The target was an ABC transporter from Lactobacillales, possibly a single domain of it.

Target sequence: MSEGVINAIDHLLEIINQYQIEDVNPQIKTLMNLKGFLDANGILDEREKLDVYKSLFPPHGGLSDIYYWDDDFETRKEVNDSIESALKIIANYLLDR

Starting antibody Fv, numbered sequentially along each chain: VH: QVQLQESGPGLVKPSETLSLTCTVSGFNIDAYGWHWVRQAPGKGLEWLGVIFGPLKAKYNTPFTSRLTISVDTSKNQFSLKLSSVTAADTAVYYCARQYGGALDHWGQGTLVTVSS VL: EIVLTQSPDFQSVTPKEKVTITCRASQSVGNNLHWYQQKPDQSPKLLIKHASTLQSGIPSRFSGSGSGTDFTLTINSLEAEDAATYYCQQLQNVKVTFGQGTKLEIK

Computed backbone of the complex, before any changes:
Amino acid sequence: MSEGVINAIDHLLEIINQYQIEDVNPQIKTLMNLKGFLDANGILDEREKLDVYKSLFPPHGGLSDIYYWDDDFETRKEVNDSIESALKIIANYLLDR
Amino acid sequence: QVQLQESGPGLVKPSETLSLTCTVSGFNIDAYGWHWVRQAPGKGLEWLGVIFGPLKAKYNTPFTSRLTISVDTSKNQFSLKLSSVTAADTAVYYCARQYGGALDHWGQGTLVTVSS
Amino acid sequence: EIVLTQSPDFQSVTPKEKVTITCRASQSVGNNLHWYQQKPDQSPKLLIKHASTLQSGIPSRFSGSGSGTDFTLTINSLEAEDAATYYCQQLQNVKVTFGQGTKLEIK
């Protein structure tokens, strides 16, 4: 379970770096800290999960607003589908879904 | 390359607060876990606690009432405060980075002596 | 609390010999057990992570095995520079404990 979340975090961080996605520096730090905590077999309580979720997915900005634009439709679709898949895994973990 | 350096007073009086800072260099975006570990003279390693950025710090049980670990991301530093010290708190204090569950980088250690 | 008990506490060894050090956990730690070497007046150095994975830069004469509660650090063909104290360390729910240490000396 947490292995899947760690893999999603790694994949998302790789995408952010590879495609130089901007305006998410606070979220990158939160993701790296969450990864470290999960690597230590950490167990977040409900309050901690909600606090992390709000940091990653604020009402404006954050990870929810990521969109990669590319003139090539297949590249655009592939990258954004990968982002959405990773975000869903992370969000579901933090919301206990 | 990741380097950690402990700093702070080497002598602390009983009942006062021991305060140490670990300065991290060579690492600015991989912010996993940051630990404090100590070693009394001639004794083994004793874990004190860990912090993961904004997440709540976690402490070894005997220290929960006396120990505070905090982070200052703007200075790339994390700190330890241990209140109400006694001679039993005399030790070499190490800071260390956690990566993938292990403590892969350690500071040089700083001796803190608690003496009147 | 998870307690790690190492054996032996102390061992005097001859160069070129094979040395084994054991670490027993009071509860299962899966593979979250790591080994460190500490020479006098030095910081601990990570040798083995996750029971059996050799840290980069560590000589191949060091190896680790085990899972759950019983773990072993092995030094094949001991060298004089391996005289040190060795610690096992577990990590569960972000909390760390260390074994009491095993001191190796050269005869």

All structures and outcomes described here were computed by prediction, and none was measured in an experiment.

## Design 1: heavy p.Asp30Gln

With the starting antibody as the baseline, heavy p.Asp30Gln in CDR-H1 weakened predicted binding. The aspartate had only grazed target Met32, and the glutamine variant could not be placed reliably. Removing a negative charge near target Lys29 may have contributed.

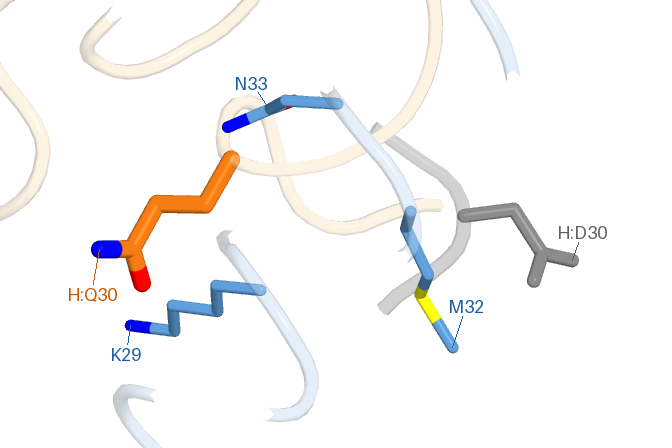
Heavy p.Asp30Gln overlaid on the baseline pose near target Lys29, Met32 and Asn33, with the old side chain gray, the new one orange and target residues blue. In every panel, a dashed line is a polar contact in that particular model; the discussion ignores those that don't recur across predictions.

## Design 2: heavy p.Ala31Leu

Heavy p.Ala31Leu, at the next CDR-H1 position, was predicted to destabilize the complex. Alanine had brushed target Met32 and Asn33, whereas the arrangement with leucine remained uncertain. A small side chain may fit more easily beside this target helix.

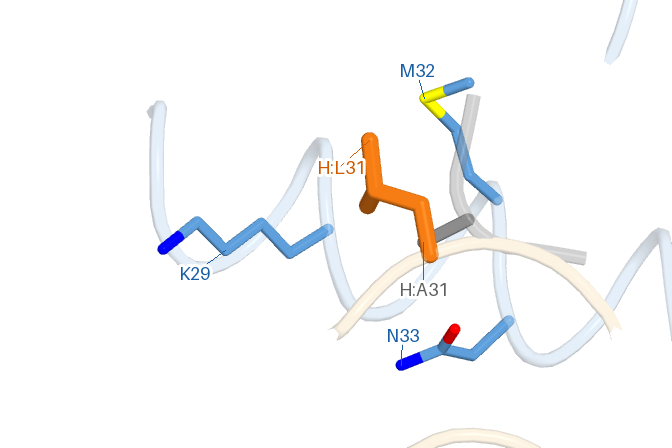
Heavy p.Ala31Leu beside target Lys29, Met32 and Asn33.

## Design 3: heavy p.Gly101Phe

In CDR-H3, heavy p.Gly101Phe had a negative predicted effect. Glycine had made marginal contact with target Asp39, and no dependable model of the variant emerged. The loop possibly needed the flexibility of glycine or lacked room for a ring.

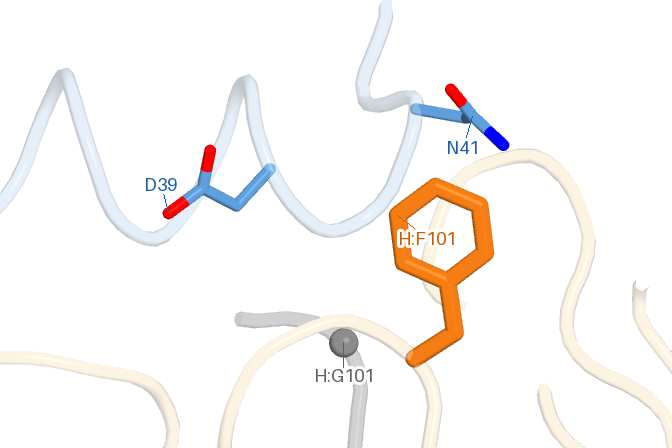
Heavy p.Gly101Phe with target Asp39 and Asn41.

## Design 4: light p.Asn31Thr

The CDR-L1 mutation light p.Asn31Thr left predicted affinity essentially unchanged and was not retained. Neither residue made persistent contact with the target, consistent with a position outside the interface.

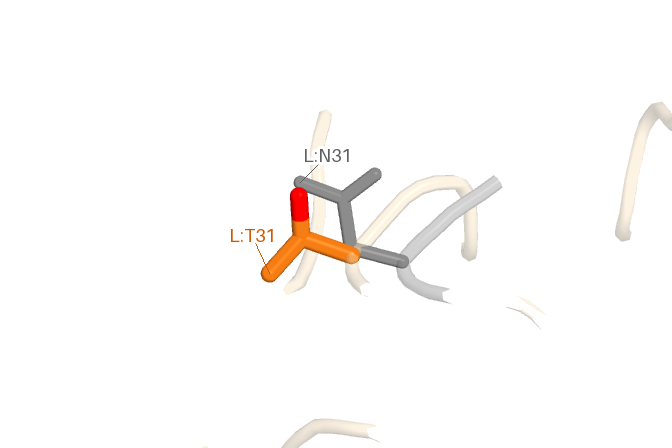
Light p.Asn31Thr, with no target residue close enough to be drawn.

## Design 5: light p.Val94Asp

With light p.Val94Asp in CDR-L3, the modelled interface deteriorated sharply. Valine had rested against target Phe37 and Ala40 and shared a backbone hydrogen bond with the latter. The variant's contacts were unresolved, but burying a charge in this nonpolar patch would probably be costly.

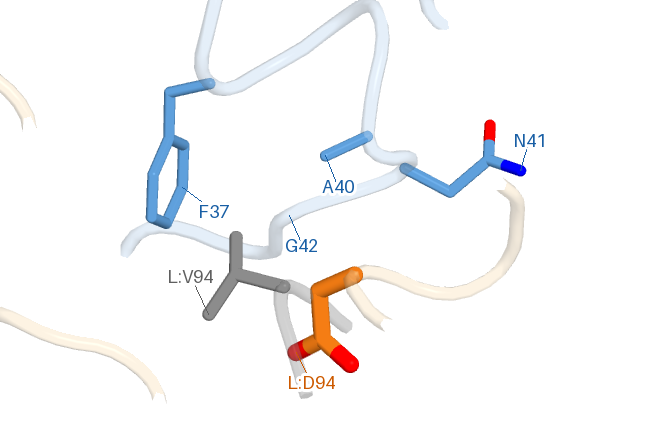
Light p.Val94Asp with target Phe37, Ala40, Asn41 and Gly42.

## Design 6: heavy p.Phe52Ala

Heavy p.Phe52Ala in CDR-H2 greatly decreased predicted affinity. The ring had covered target Gly36 and Phe37, and without it no convincing binding orientation was found. A glycine leaves an exposed patch on a helix, which alanine was presumably too short to cover.

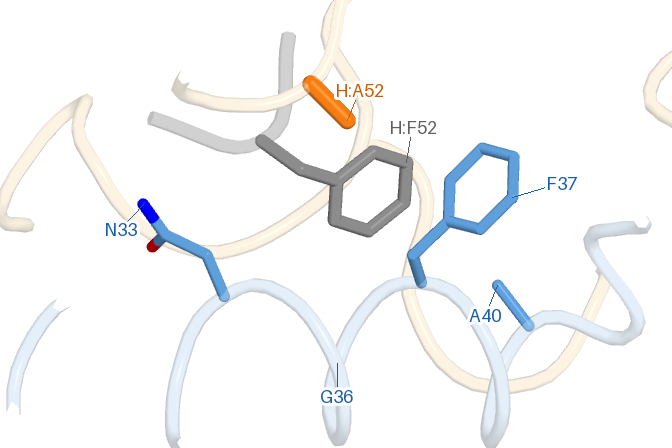
Heavy p.Phe52Ala facing target Asn33, Gly36, Phe37 and Ala40.

## Design 7: heavy p.Phe52Leu

At the same position, heavy p.Phe52Leu gave weaker predicted binding than the baseline. Whether leucine still reached target Gly36 and Phe37 could not be established. Its smaller penalty relative to alanine suggested that hydrophobic bulk partly substituted for the flat ring.

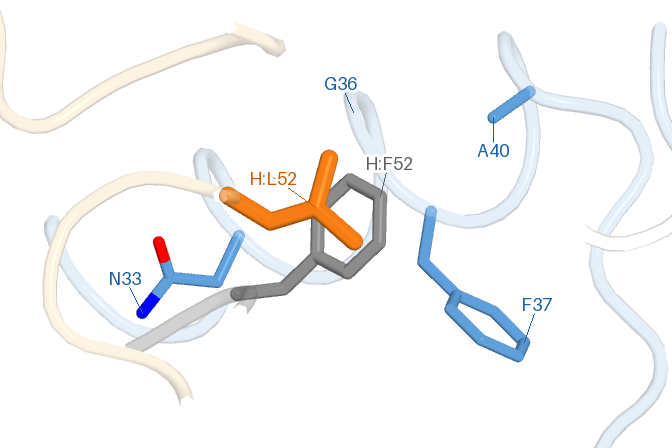
Heavy p.Phe52Leu facing target Asn33, Gly36, Phe37 and Ala40.

## Design 8: light p.Val94Leu

The predicted effect of light p.Val94Leu in CDR-L3 was negative. Leucine preserved the nonpolar character that suited target Phe37 and Ala40, yet its placement was uncertain. Together with the aspartate result, this implied that shape mattered here as well as hydrophobicity.

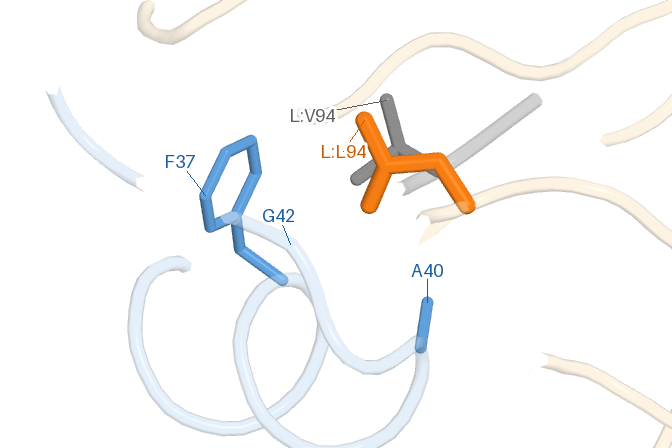
Light p.Val94Leu near target Phe37, Ala40 and Gly42.

## Design 9: light p.Asn93Met

Light p.Asn93Met, also in CDR-L3, lowered predicted affinity. Asparagine had formed backbone hydrogen bonds with target Ala40 and Asn41, while its side chain lay against Ile43 and hydrogen-bonded to that residue's backbone. The variant yielded no trustworthy geometry, but methionine lacks the amide that probably secured this target loop.

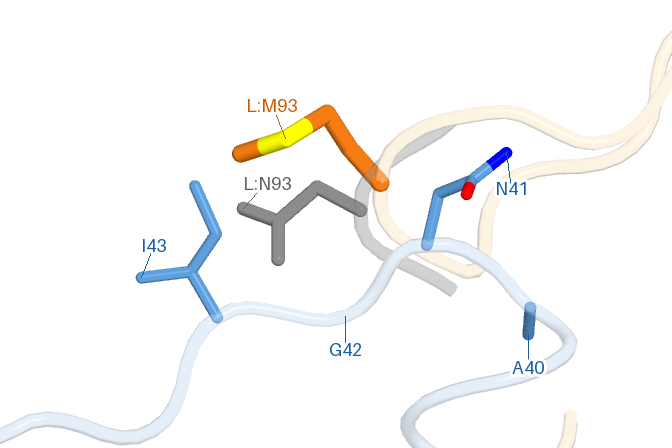
Light p.Asn93Met alongside target Ala40, Asn41, Gly42 and Ile43.

## Design 10: heavy p.Gly53Asp

Heavy p.Gly53Asp in CDR-H2 caused the modelled interface to deteriorate. Glycine had been just within reach of target Asn33, and the mutant complex was poorly defined. Aspartate may have crowded the helix or strained the antibody loop.

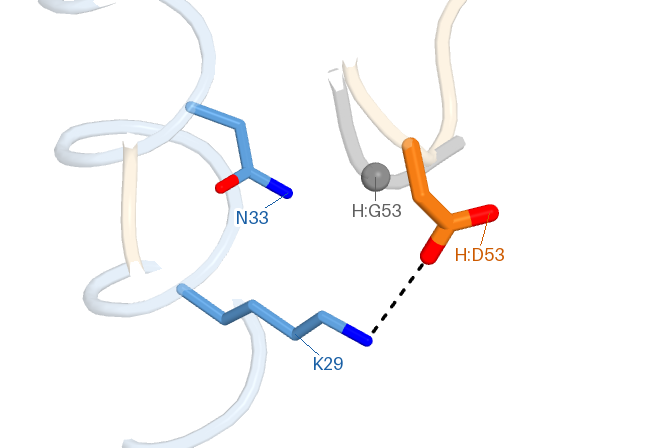
Heavy p.Gly53Asp near target Lys29 and Asn33.

## Design 11: heavy p.Gln98Met

With heavy p.Gln98Met in CDR-H3, the modelled interface improved greatly, and this design became the baseline. Glutamine had hydrogen-bonded to the backbone of target Gly36, whereas methionine merely skimmed Ala40, so the local contacts did not explain the gain.

Elsewhere, the backbone of heavy Gly53 gained a hydrogen bond to target Asn33, heavy Lys56 settled against target Glu48, and heavy Lys58 met target Phe37. A nonpolar residue at position 98 may therefore have allowed CDR-H2 to sit more favorably.

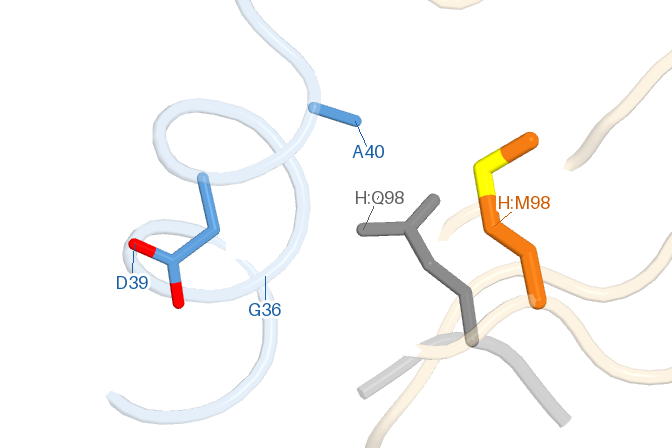
Heavy p.Gln98Met with target Gly36, Asp39 and Ala40.

## Design 12: light p.Asn31Thr

Repeated on the baseline carrying heavy Met98, light p.Asn31Thr had an approximately neutral predicted effect and was not kept. As before, neither asparagine nor threonine engaged the target consistently from CDR-L1.

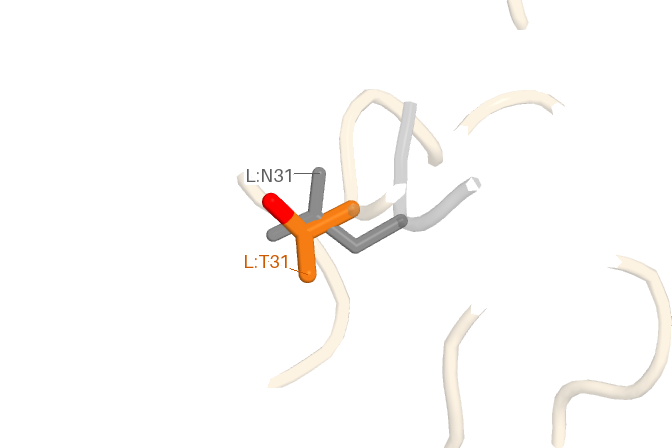
Light p.Asn31Thr, with no target residue within drawing range.

## Design 13: heavy p.Ala31Trp

Heavy p.Ala31Trp in CDR-H1 made predicted binding weaker. Tryptophan leaned on target Met32, where alanine had made only glancing contact with Met32 and Asn33. The added packing apparently did not repay the cost of accommodating so large a ring.

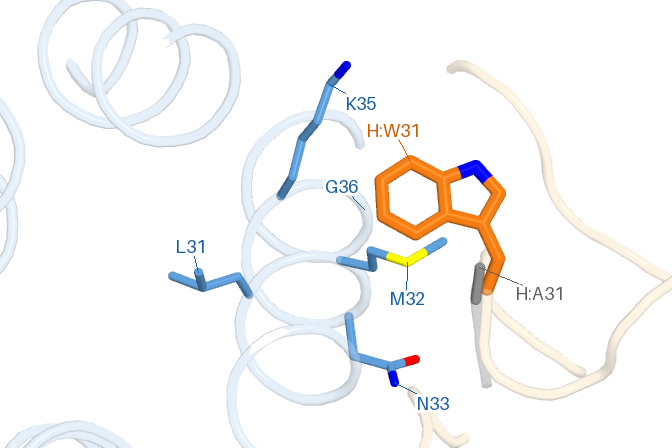
Heavy p.Ala31Trp beside target Leu31, Met32, Asn33, Lys35 and Gly36.

## Design 14: heavy p.Ala31Val

Heavy p.Ala31Val was predicted to destabilize the complex severely. In place of alanine's faint contacts, valine packed against target Lys29 and Met32, and heavy Leu55 reached target Leu44. However, heavy Gly53 lost its hydrogen bond to target Asn33, and heavy Lys56 its contact with target Glu48. Since tryptophan was less damaging, size alone was an unlikely cause; branching close to the backbone may have shifted the antibody on the helix.

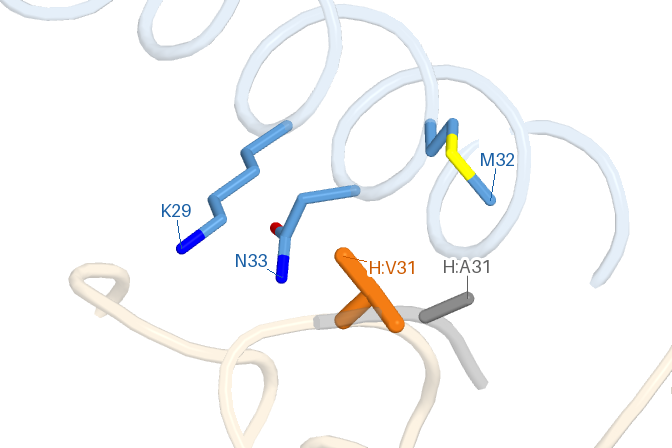
Heavy p.Ala31Val beside target Lys29, Met32 and Asn33.

## Design 15: heavy p.Phe52Leu

When heavy p.Phe52Leu was introduced into the Met98 baseline, predicted affinity decreased steeply. The CDR-H2 ring had lain across target Gly36 and Phe37, and the leucine variant again could not be positioned with certainty. The apparent preference for phenylalanine thus held in both backgrounds.

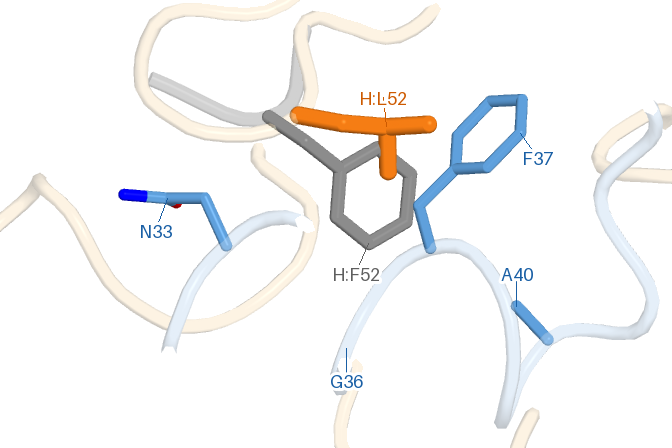
Heavy p.Phe52Leu overlaid on the baseline pose, with target Asn33, Gly36, Phe37 and Ala40.

## Design 16: heavy p.Lys58Ala

Heavy p.Lys58Ala in CDR-H2 was predicted to stabilize the complex substantially and was carried into the baseline. Lysine had contacted target Phe37 and formed a salt bridge with Glu48, while alanine made no lasting contact.

The surrounding interface also changed. Heavy Asn28 and Asp30 gained packing against target Met32, and heavy Asp30 formed a backbone hydrogen bond with target Asn33 while losing its salt bridge to Lys29. The heavy Gly53 hydrogen bond and heavy Pro54 packing with target Asn33 were also lost. Removing the long lysine may have permitted a better fit of CDR-H1 that outweighed these losses.

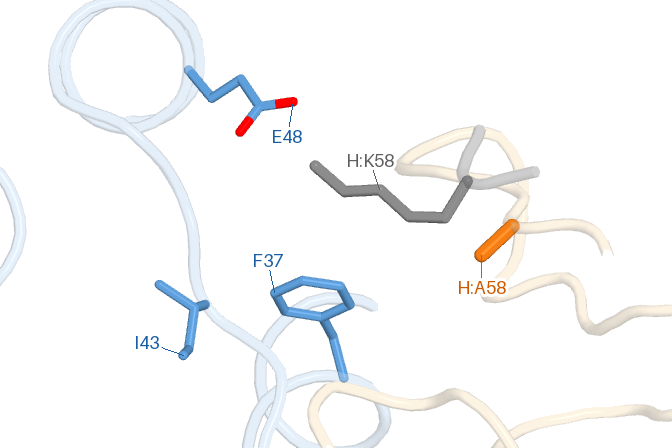
Heavy p.Lys58Ala with target Phe37, Ile43 and Glu48.

## Design 17: heavy p.Leu55Arg

On the baseline with heavy Met98 and Ala58, heavy p.Leu55Arg in CDR-H2 gave much weaker predicted binding. Leucine had nestled against target Asn33, Leu34 and Phe37. Arginine retained contact only with Asn33, to which it added a hydrogen bond, probably a poor exchange for the hydrophobic packing.

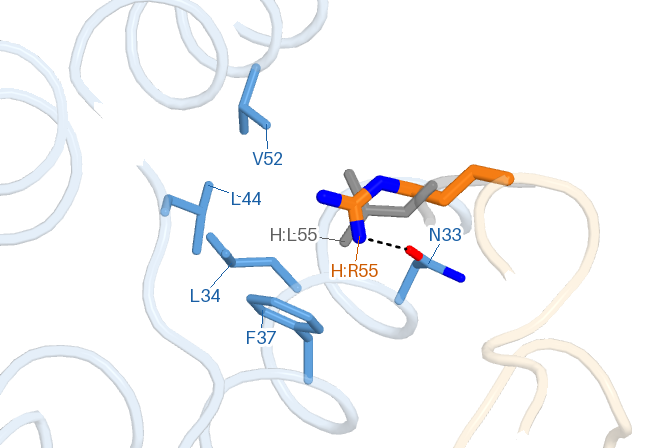
Heavy p.Leu55Arg among target Asn33, Leu34, Phe37, Leu44 and Val52.

## Preferences of the target

Design 16 ranked highest overall. It combined heavy p.Gln98Met and p.Lys58Ala, and its predicted binding was far stronger than that of the starting antibody.

Final sequence: VH: QVQLQESGPGLVKPSETLSLTCTVSGFNIDAYGWHWVRQAPGKGLEWLGVIFGPLKAAYNTPFTSRLTISVDTSKNQFSLKLSSVTAADTAVYYCARMYGGALDHWGQGTLVTVSS VL: EIVLTQSPDFQSVTPKEKVTITCRASQSVGNNLHWYQQKPDQSPKLLIKHASTLQSGIPSRFSGSGSGTDFTLTINSLEAEDAATYYCQQLQNVKVTFGQGTKLEIK

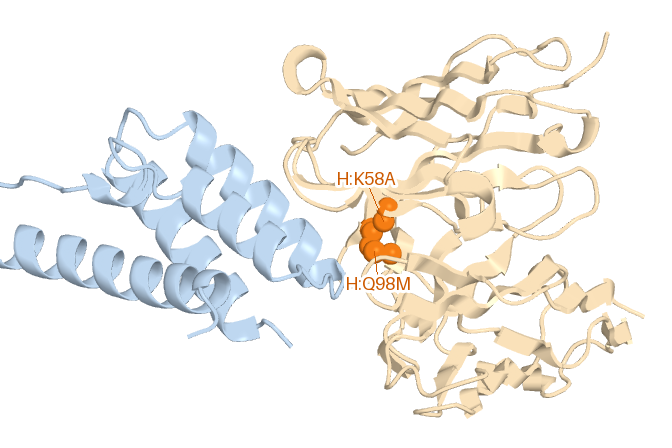
The final complex, with the target pale blue, the antibody pale orange and the side chains from heavy p.Lys58Ala and p.Gln98Met as orange spheres.

The predictions favored a closely fitted nonpolar surface over target Leu34, Gly36, Phe37 and Ala40. This came from an aromatic ring at heavy Phe52, an aliphatic chain at heavy Leu55 and a compact one at light Val94, accompanied by the unvaried light Leu91. Polar contacts bordered this core, notably the amide of light Asn93 on the backbone of target Ile43. In the final model, heavy Asp30 also engaged target Lys29, Met32 and Asn33, the heavy Gly100 backbone hydrogen-bonded to target Asp39, and heavy Lys56 formed a salt bridge with target Glu48.

On the heavy chain, the predictions further preferred methionine to glutamine at 98, alanine to lysine at 58, and small residues at 31, 53 and 101. They argued against placing charge at heavy 55 or light 94, removing the ring at heavy 52 or the amide at light 93, and enlarging heavy 31, even when doing so added packing.